# Shaping a nanobody against a CheX-like domain

The starting design is a 124-residue nanobody whose three binding loops, CDR1, CDR2 and CDR3, rest against a chemotaxis phosphatase CheX-like domain-containing protein from Pirellulaceae. All structures and binding effects described here are computed, not measured.

Target sequence: MSRPAIEVIDEEFSNAISELFDFYCDSEIQPKIMTRRESAELLHCEADACCTNKEMVTSSIGICGSGLRCSIGLLTHAQTISKLCQGSAQCPTDWAGELANQLAGRFKNRIAAYDVSCQMGLPVSVRGLQLGFTTGCDQQTIQAVRLDFGVVIVLLHVNVDPALSWEHHPDLVSADEGSLHFF

Starting nanobody: QVQLQESGGGLVQAGGSLRLSCAASGRTLSLFAMGWFRQAPGKEREFVAAINWSSGSTYDADSVKGRFAISRDNAKNTVYLQMNSLKPEDTAVYYCAAGVETLLPSSPENYDYWGQGTQVTVSS

Computed backbone of the complex, before any changes:
């Protein structure tokens, strides 16, 4: 049975966030996926430590195809992303870009089970003080992930035909993800 | 917390118009959606219209498209539902709702705050 694409997008984006942070967090990092209401309340805080004079990083990546156009944005403190993605000695914008790319890839892979073919762009990252999300023109949703050492805020902007529907095809994800198949 | 108060309901003849208001108090609505739902006796609650505070984008149920218009007044934290060409089928209690902006504004489970409702009765 087919479902409205917007419903699948809402569900699978949340699933992609959970999958991503489960991958990046080990037994000492316990991510808490916050509700939409909790996430929005973080953005209203002007005096909160996560909202003041600390260096911020944001990264944005687009996805389009099969009647879907959307963008995924990440916003966090530079210290938070550095601690989450500790590894090579790269700057916070490189880490934010990689995290955005991984989230987009996981989302793309999840909707592939609905016979959705889409292309990812390249992440665009910015580092600075007093960065924040602004209002968009399209449908959007927000979800924050709380960590012991900070918060990562995720925003999804979507533009899809409201009449677009997708059907789940579990067989379409039987191929090894990330593997090249010669046909 | 957000408190919602509807007003403007009443009795109107078919073909007439009403304007409902929903005043929100508590805090800013910059990432919120406001919606109108209605419930007729013996029926399930039905989506009518919604507006996103951040973008101003609106969503209308097919049953009211072209007849009802949702709008907002940012300075007063108030949402309006202009209802034109009213039909007896529009008779219901109308509820204002507020929640975080969502991809699914027609789904009542995405709204955290609800008003008490205002009765609209359309006589033939």
């Amino acid at each position: 049975m087919s479902r409205p694409a917007i419903e699948v997008i809402d569900e699978e984006f949340s699933n992609a966030i959970s999958e991503l942070f489960d991958f990046y967090c080990d037994s000492e990092i316990q991510p808490k996926i916050m509700t939409r209401r909790e996430s929005a309340e973080l953005l209203h805080c002007e005096a909160d430590a996560c909202c003041t004079n600390k260096e911020m990083v944001t990264s944005s990546i687009g996805i389009c195809g099969s009647g879907l156009r959307c963008s995924i944005g990440l916003l966090t403190h530079a210290q938070t992303i550095s601690k989450l993605c500790q590894g090579s000695a790269q700057c916070p914008t490189d880490w934010a870009g990689e995290l955005a790319n991984q989230l987009a890839g996981r989302f793309k892979n999840r909707i592939a089970a609905y016979d959705v073919s889409c292309q990812m762009g390249l992440p665009v990252s910015v580092r600075g003080l007093q960065l924040g999300f602004t209002t968009g023109c399209d449908q959007q949703t927000i979800q924050a992930v709380r960590l012991d050492f900070g918060v990562v805020i995720v925003l999804l902007h979507v533009n899809v035909d409201p009449a677009l529907s997708w059907e789940h095809h579990p067989d379409l994800v039987s191929a090894d993800e990330g593997s090249l198949h010669f046909f | 917390q957000v408190q919602l108060q509807e007003s403007g309901g009443g009795l109107v003849q078919a073909g007439g118009s009403l304007r409902l208001s929903c005043a929100a108090s508590g805090r800013t609505l910059s990432l919120f959606a406001m919606g109108w739902f209605r419930q007729a006796p013996g029926k399930e609650r039905e989506f009518v219209a919604a507006i996103n505070w951040s973008s101003g984008s609106t969503y209308d149920a097919d049953s009211v498209k072209g007849r009802f218009a949702i709008s907002r007044d940012n300075a007063k934290n108030t949402v309006y539902l202009q209802m034109n060409s009213l039909k007896p089928e529009d008779t219901a209690v109308y509820y204002c709702a507020a929640g975080v902006e969502t991809l699914l504004p027609s789904s009542p489970e995405n709204y955290d705050y609800w008003g008490q409702g205002t009765q609209v009765t359309v006589s033939s």

Residues are numbered sequentially along each chain, not by an antibody scheme.

The binder's CDR3 spans target helices and a neighboring strand. Its Leu103 nestles among target Ile6, Asp10, Gln139, Gln140, Thr141 and Val158, and its Glu101 hydrogen-bonds to Gln140. Binder Val100, Asn110, Asp112 and Tyr113 meet the target helix bearing Arg36 and Arg37. In CDR1, Arg27 and Leu31 touch target Glu41 and Leu43, while in CDR2, Ser54 and Tyr59 touch target Thr135 and Gln139.

Every mutation is in the binder, and each mutant is compared with its parent, the best design so far.

## 1. L31M/S54P/L103E

In the model, L31M/S54P/L103E seems strongly unfavorable to binding. The mutant has no reliable pose, so only the parent's contacts offer clues. Glu103 would put a negative charge beside target Asp10 and the hydrophobic Ile6 and Val158. This is a plausible penalty, although the other mutations also alter contact residues. The parent is kept.

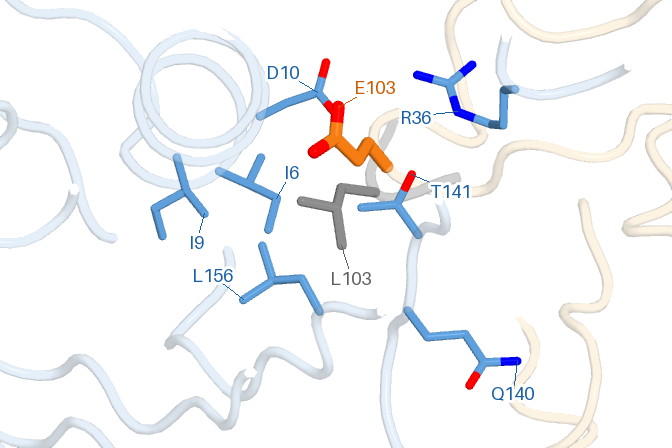
L103E is overlaid on the parent's pose, with the old side chain gray, the new one orange, and target residues including Ile6, Asp10 and Thr141 blue. Throughout, dashed lines are the polar contacts of just the one model drawn; the discussion ignores those that don't recur across predictions.

## 2. S54N/D112R

The predicted binding outlook for S54N/D112R is negative. In the parent, Asp112 forms a salt bridge with target Arg37, and reversing its charge would turn attraction into repulsion. The mutant cannot be placed with confidence, however, and Asn54 may share the blame. Neither mutation is retained.

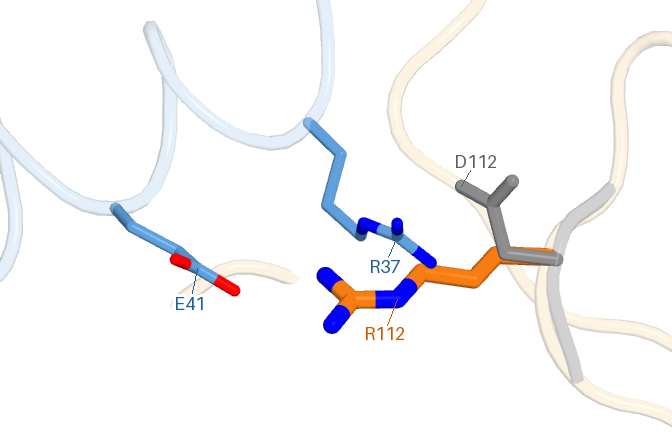
D112R is overlaid on the parent's pose beside target Arg37 and Glu41.

## 3. F32L/S54D/L103R

For the F32L/S54D/L103R mutant, the computed interface is far worse, and the parent stands. No dependable pose emerges. Binder Phe32 has no steady contact to lose and Ser54 touches target Thr135, whereas Leu103 fills a partly hydrophobic pocket. Both charges at position 103 have now accompanied large losses, suggesting that the pocket resists charge, though neither is tested alone.

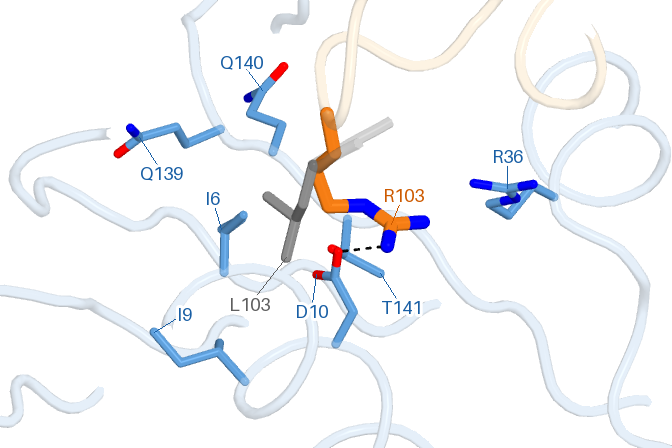
L103R is shown with target residues including Ile6, Asp10, Gln140 and Thr141.

## 4. F32Y/E101S

Once F32Y/E101S is introduced, the predicted interaction strengthens. With its added hydroxyl, binder Tyr32 hydrogen-bonds to target His44 and Thr135, and it packs against Thr135 and Gly136. The shorter Ser101 lies against target Arg36 and bonds to Thr141 and the Gln140 backbone.

Binder Asn52 also gains hydrogen bonds to target Asp138 and the Gly136 backbone, while the contacts with target Glu41 and Leu43 lapse. A closer fit to the target loop at 135–138 probably helps. This mutant becomes the parent.

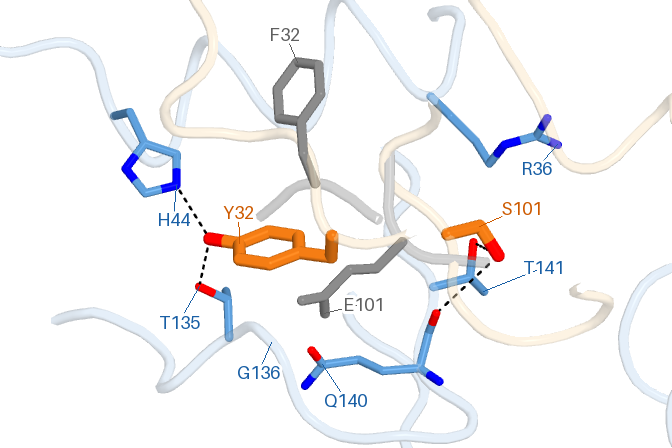
F32Y and E101S appear with target Arg36, His44, Thr135, Gly136, Gln140 and Thr141.

## 5. A33I/L103M/L104I

Introduced into this parent, A33I/L103M/L104I is a predicted improvement. Binder Met103 keeps the leucine's contacts and also reaches target Leu156, suggesting that its longer, flexible chain fills the pocket better. Ile104 preserves packing on target Ile6, Glu7 and Asp10, and position 33 still makes no steady contact. Binder Tyr59 gains a hydrogen bond to target Asp138. The credit cannot be divided, and all three mutations are carried forward.

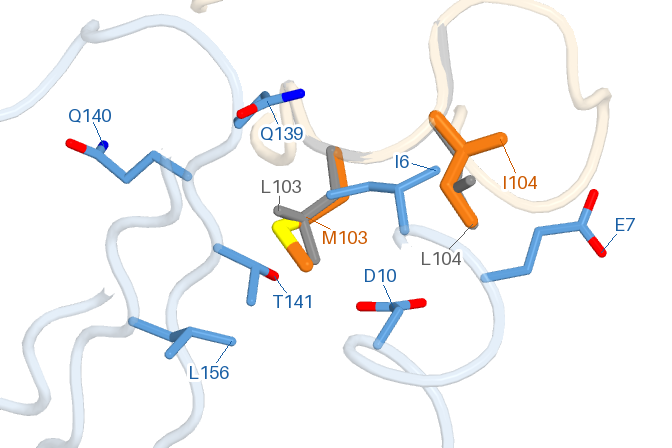
L103M and L104I appear with target residues including Ile6, Glu7, Asp10 and Leu156.

## 6. S101G/Y113K

Computationally, the binder carrying S101G/Y113K binds comparably to the parent, which is kept. Gly101 gives up the hydrogen bond to target Thr141, and Lys113 brings a like charge near target Arg37, where tyrosine had packed. New contacts may compensate, including a backbone hydrogen bond from binder Ser30 to Arg37 and packing of binder Tyr32 on target Ala40.

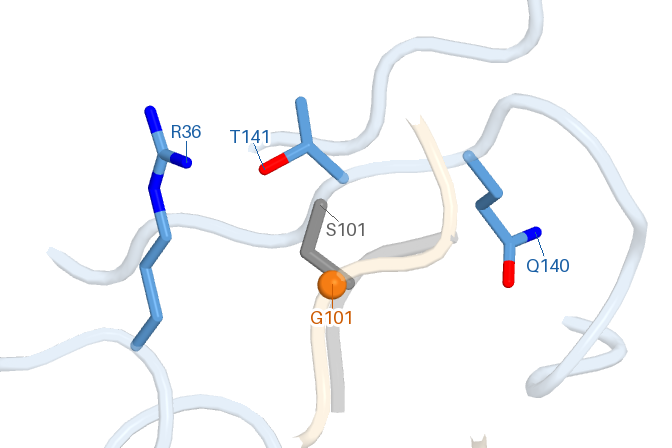
S101G is shown with target Arg36, Gln140 and Thr141.

## 7. Y32F/N52K

Placed in the parent, Y32F/N52K appears highly unfavorable to modelled binding and is dropped. The pose is uncertain, but both mutations replace groups that hold the target loop. Phe32 lacks the hydroxyl for bonding to target Thr135, and Lys52 replaces the short amide that bonds to target Gly136 and Asp138. Either loss could matter.

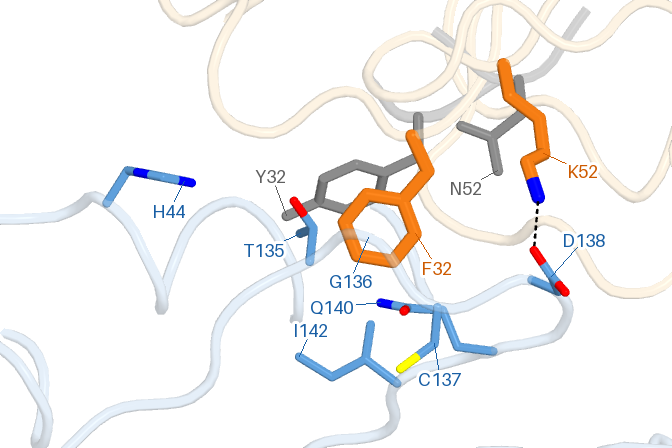
Y32F and N52K appear with target residues including Thr135, Gly136 and Asp138.

## 8. S30R/N52K/Y113M

The computed outlook for S30R/N52K/Y113M is strongly negative, so the parent remains. Lys52 forms a salt bridge with target Asp138, but the asparagine's hydrogen bonds disappear, as does the bond from binder Ser57 to Asp138. Arg30 loses the serine's contacts with target Ala40 and His44, while Met113 still rests on Arg37. A new charge pair apparently does not repay these losses.

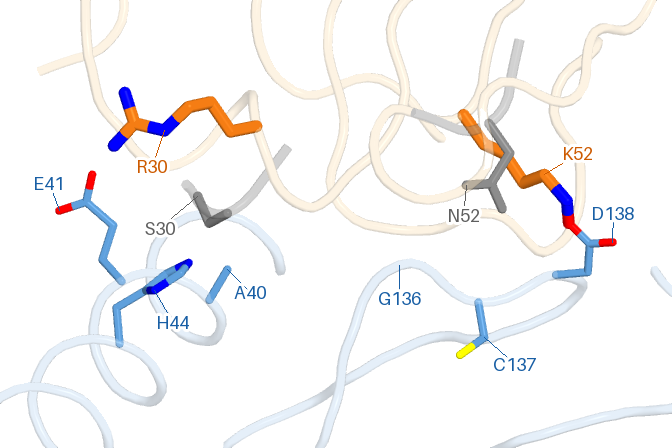
N52K and S30R appear with target residues including Ala40, His44, Gly136 and Asp138.

## 9. S30G/N52Q/Y59L

For the S30G/N52Q/Y59L mutant, predicted binding is much worse. Gln52, only one methylene longer than asparagine, touches target Gly136 and Cys137 without reproducing the hydrogen bonds. Gly30 and Leu59 lose steady contact, and binder Tyr32 releases target Thr135 and Gly136. The loop seems to require precisely placed polar groups. The mutant is discarded.

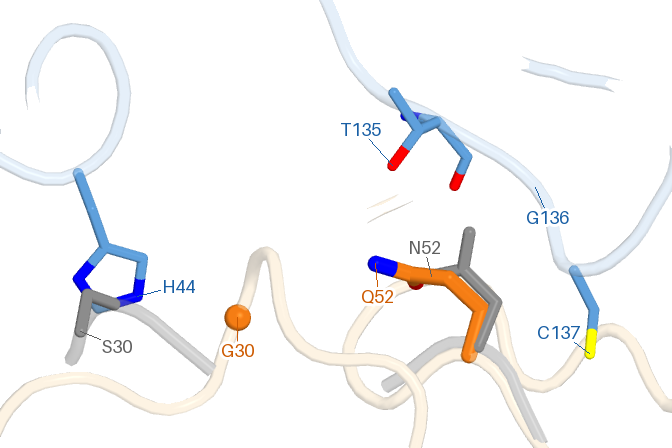
N52Q and S30G appear with target His44, Thr135, Gly136 and Cys137, with the parent overlaid on the mutant's pose.

## 10. S54G

Once S54G is introduced, the predicted interaction persists essentially unaltered. Binder Ser54 packs against target Gly136, which glycine only grazes, and binder Arg27 regains its salt bridge with target Glu41. The serine side chain therefore seems dispensable, but the parent is retained.

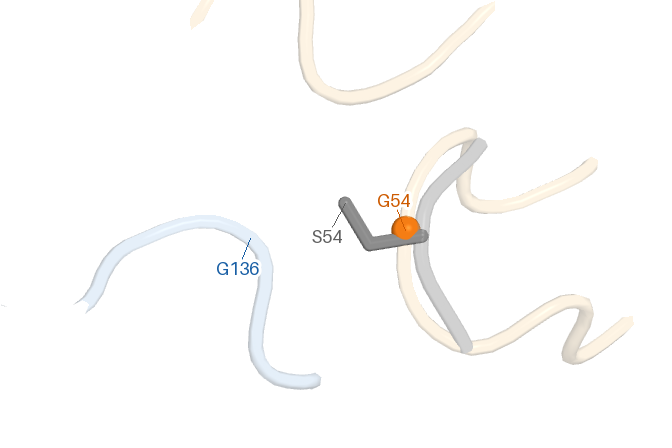
S54G is shown beside target Gly136.

## 11. L29I/T102Q

Introduced into this binder, L29I/T102Q is a large predicted setback and is not kept. Ile29 touches target His44 just as leucine does. The parent's Thr102 hydrogen-bonds to the backbone of target Cys137, Gln139 and Gln140, and of these bonds Gln102 retains only main-chain pairing with Gln140. Binder Asn52 also loses its hydrogen bonds. Glutamine is probably too long for a site where threonine holds its hydroxyl close to the backbone.

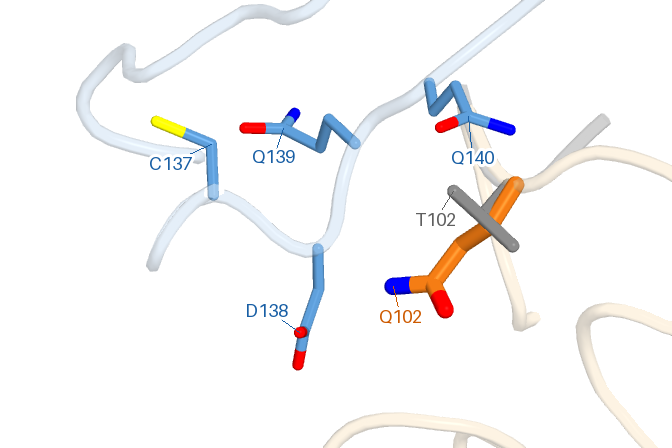
T102Q is shown with target Cys137, Asp138, Gln139 and Gln140.

## 12. Y113L

Computationally, the binder carrying Y113L binds more favorably than the parent and replaces it. Leucine packs against target Arg37, as tyrosine does, so the direct contact does not explain the gain. Nearby adjustments may contribute: the backbone of binder Ser30 bonds to Arg37, and binder Tyr32 reaches target Ala40, although binder Asp112 loses a salt bridge with target Arg36.

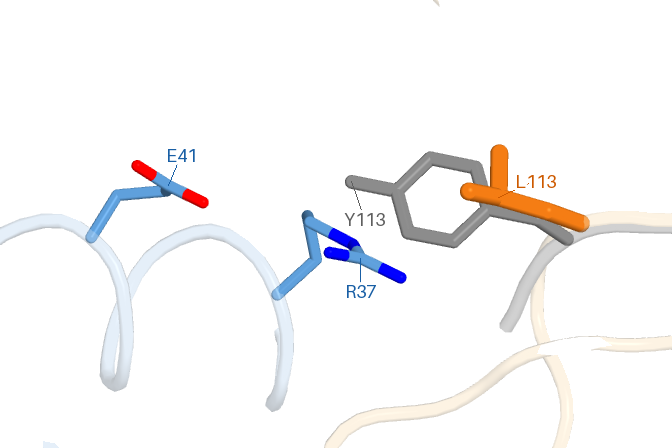
Y113L is shown with target Arg37 and Glu41.

## 13. N52K/G99N/S101A

In the new parent, N52K/G99N/S101A seems very unfavorable to predicted binding and is set aside. No trustworthy pose is found. Ala101 lacks the hydroxyl for bonding to target Thr141, and Asn99 adds bulk near target Arg37. Binder Lys52 is the leading suspect, since it has now accompanied large losses in three different combinations.

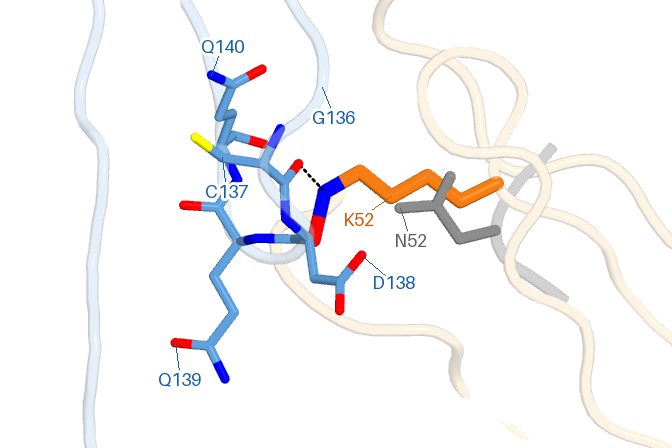
N52K is shown with target Gly136 through Gln140.

## 14. L31D

The modelled binding outlook for L31D is negative. Binder Leu31 only brushes target Arg37, whereas Asp31 hydrogen-bonds to target His44. In exchange, binder Ser30 loses its bond to Arg37, and Tyr32 loses its packing on target Ala40 and its bond to Thr135. The new bond may draw CDR1 out of a better position. Leucine stays.

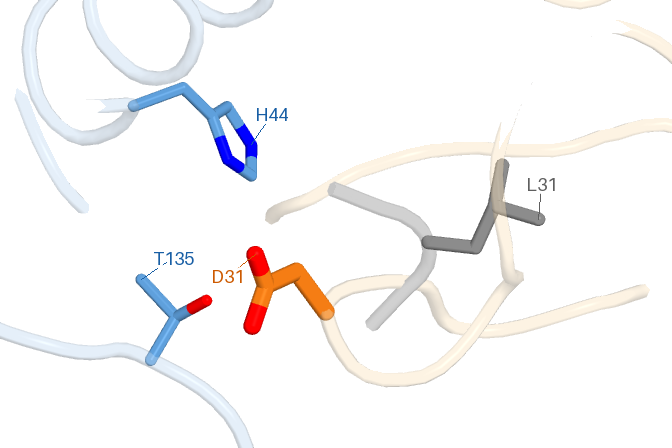
L31D appears with target His44 and Thr135, with the parent overlaid on the mutant's pose.

## 15. Y59F/S101R

For the Y59F/S101R mutant, the interface is predicted to be weaker, and the parent stands. Arg101 keeps the bond to target Thr141 and adds a salt bridge with Asp10, but sits close to the positive Arg36. Phe59 loses the hydrogen bond to target Asp138. Repulsion, the missing hydroxyl or both may outweigh the new charge pair.

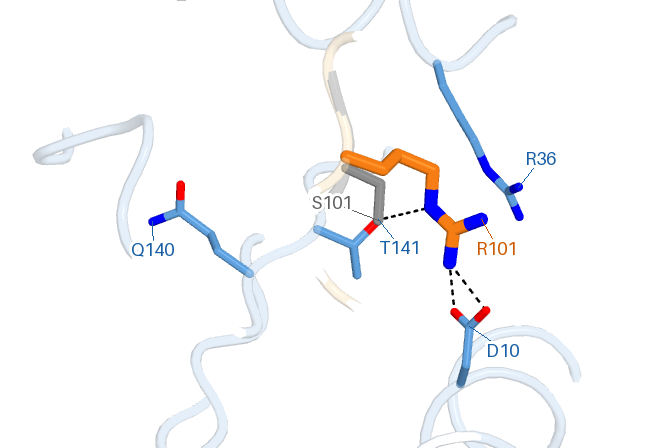
S101R is shown with target Asp10, Arg36, Gln140 and Thr141.

## 16. Y32S/G99S

Once Y32S/G99S is introduced, the computed interaction weakens. Binder Tyr32 packs against target Ala40, Thr135, Gly136 and Ile142, whereas serine scarcely reaches Thr135 and Gly136. Position 99 merely trades a glancing contact with target Arg37 for one with Arg36, so the missing ring is the likelier cause. Neither mutation is kept.

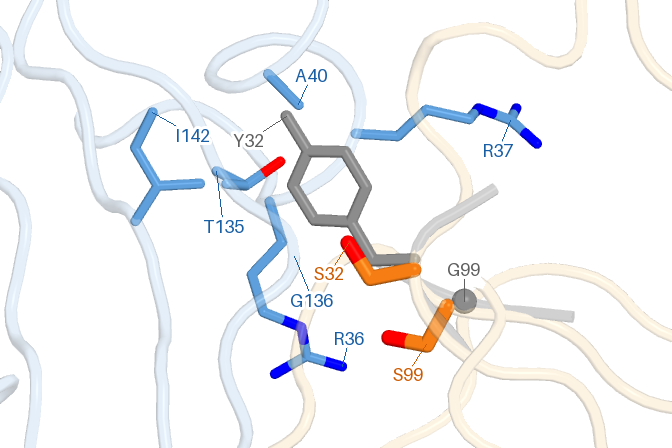
Y32S and G99S appear with target Arg36, Arg37, Ala40, Thr135, Gly136 and Ile142.

## What the target asks of a binder

The best design is mutant 12, which carries F32Y/A33I/E101S/L103M/L104I/Y113L relative to the start. It is predicted to bind far better than the starting nanobody, with a confidently modelled interface.

Final nanobody: QVQLQESGGGLVQAGGSLRLSCAASGRTLSLYIMGWFRQAPGKEREFVAAINWSSGSTYDADSVKGRFAISRDNAKNTVYLQMNSLKPEDTAVYYCAAGVSTMIPSSPENYDLWGQGTQVTVSS

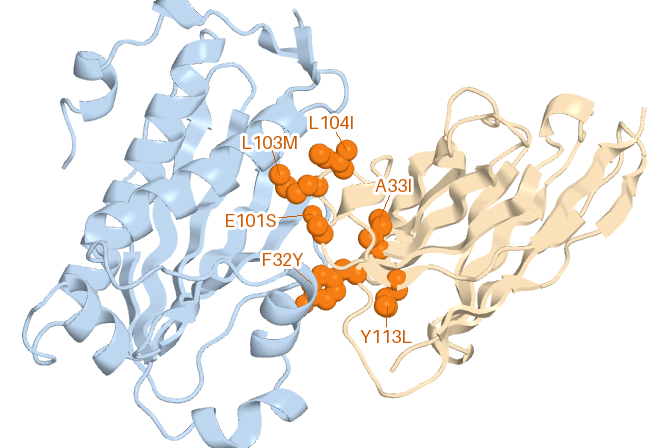
The final complex shows the target in pale blue and the binder in pale orange, with side chains that differ from the start as orange spheres.

The predictions favor a hydrophobic side chain at binder position 103, with methionine reaching target Leu156 and an aliphatic neighbor at 104. They favor a compact threonine at 102 against the target backbone and a small residue at 101. Around target Arg37, they favor an acidic residue at binder position 112 and leucine over tyrosine at 113, the only gain traced to a single mutation.

At the target's 135–138 loop, the predictions favor well-placed hydrogen bonds. Binder Tyr32 supplies both ring and hydroxyl, Asn52 bridges target Gly136 and Asp138, and binder Ser55, Ser57 and Tyr59 also bond to Asp138. Binder position 54 tolerates glycine.

The predictions argue against charge at binder position 103, arginine at 101 or 112, longer side chains at 52 or 102, aspartate at 31, and loss of tyrosine at 32 or 59. Most of these cautions are inferred from combined mutations. Together they suggest that a new salt bridge or hydrogen bond is a poor trade when it disturbs contacts that already fit.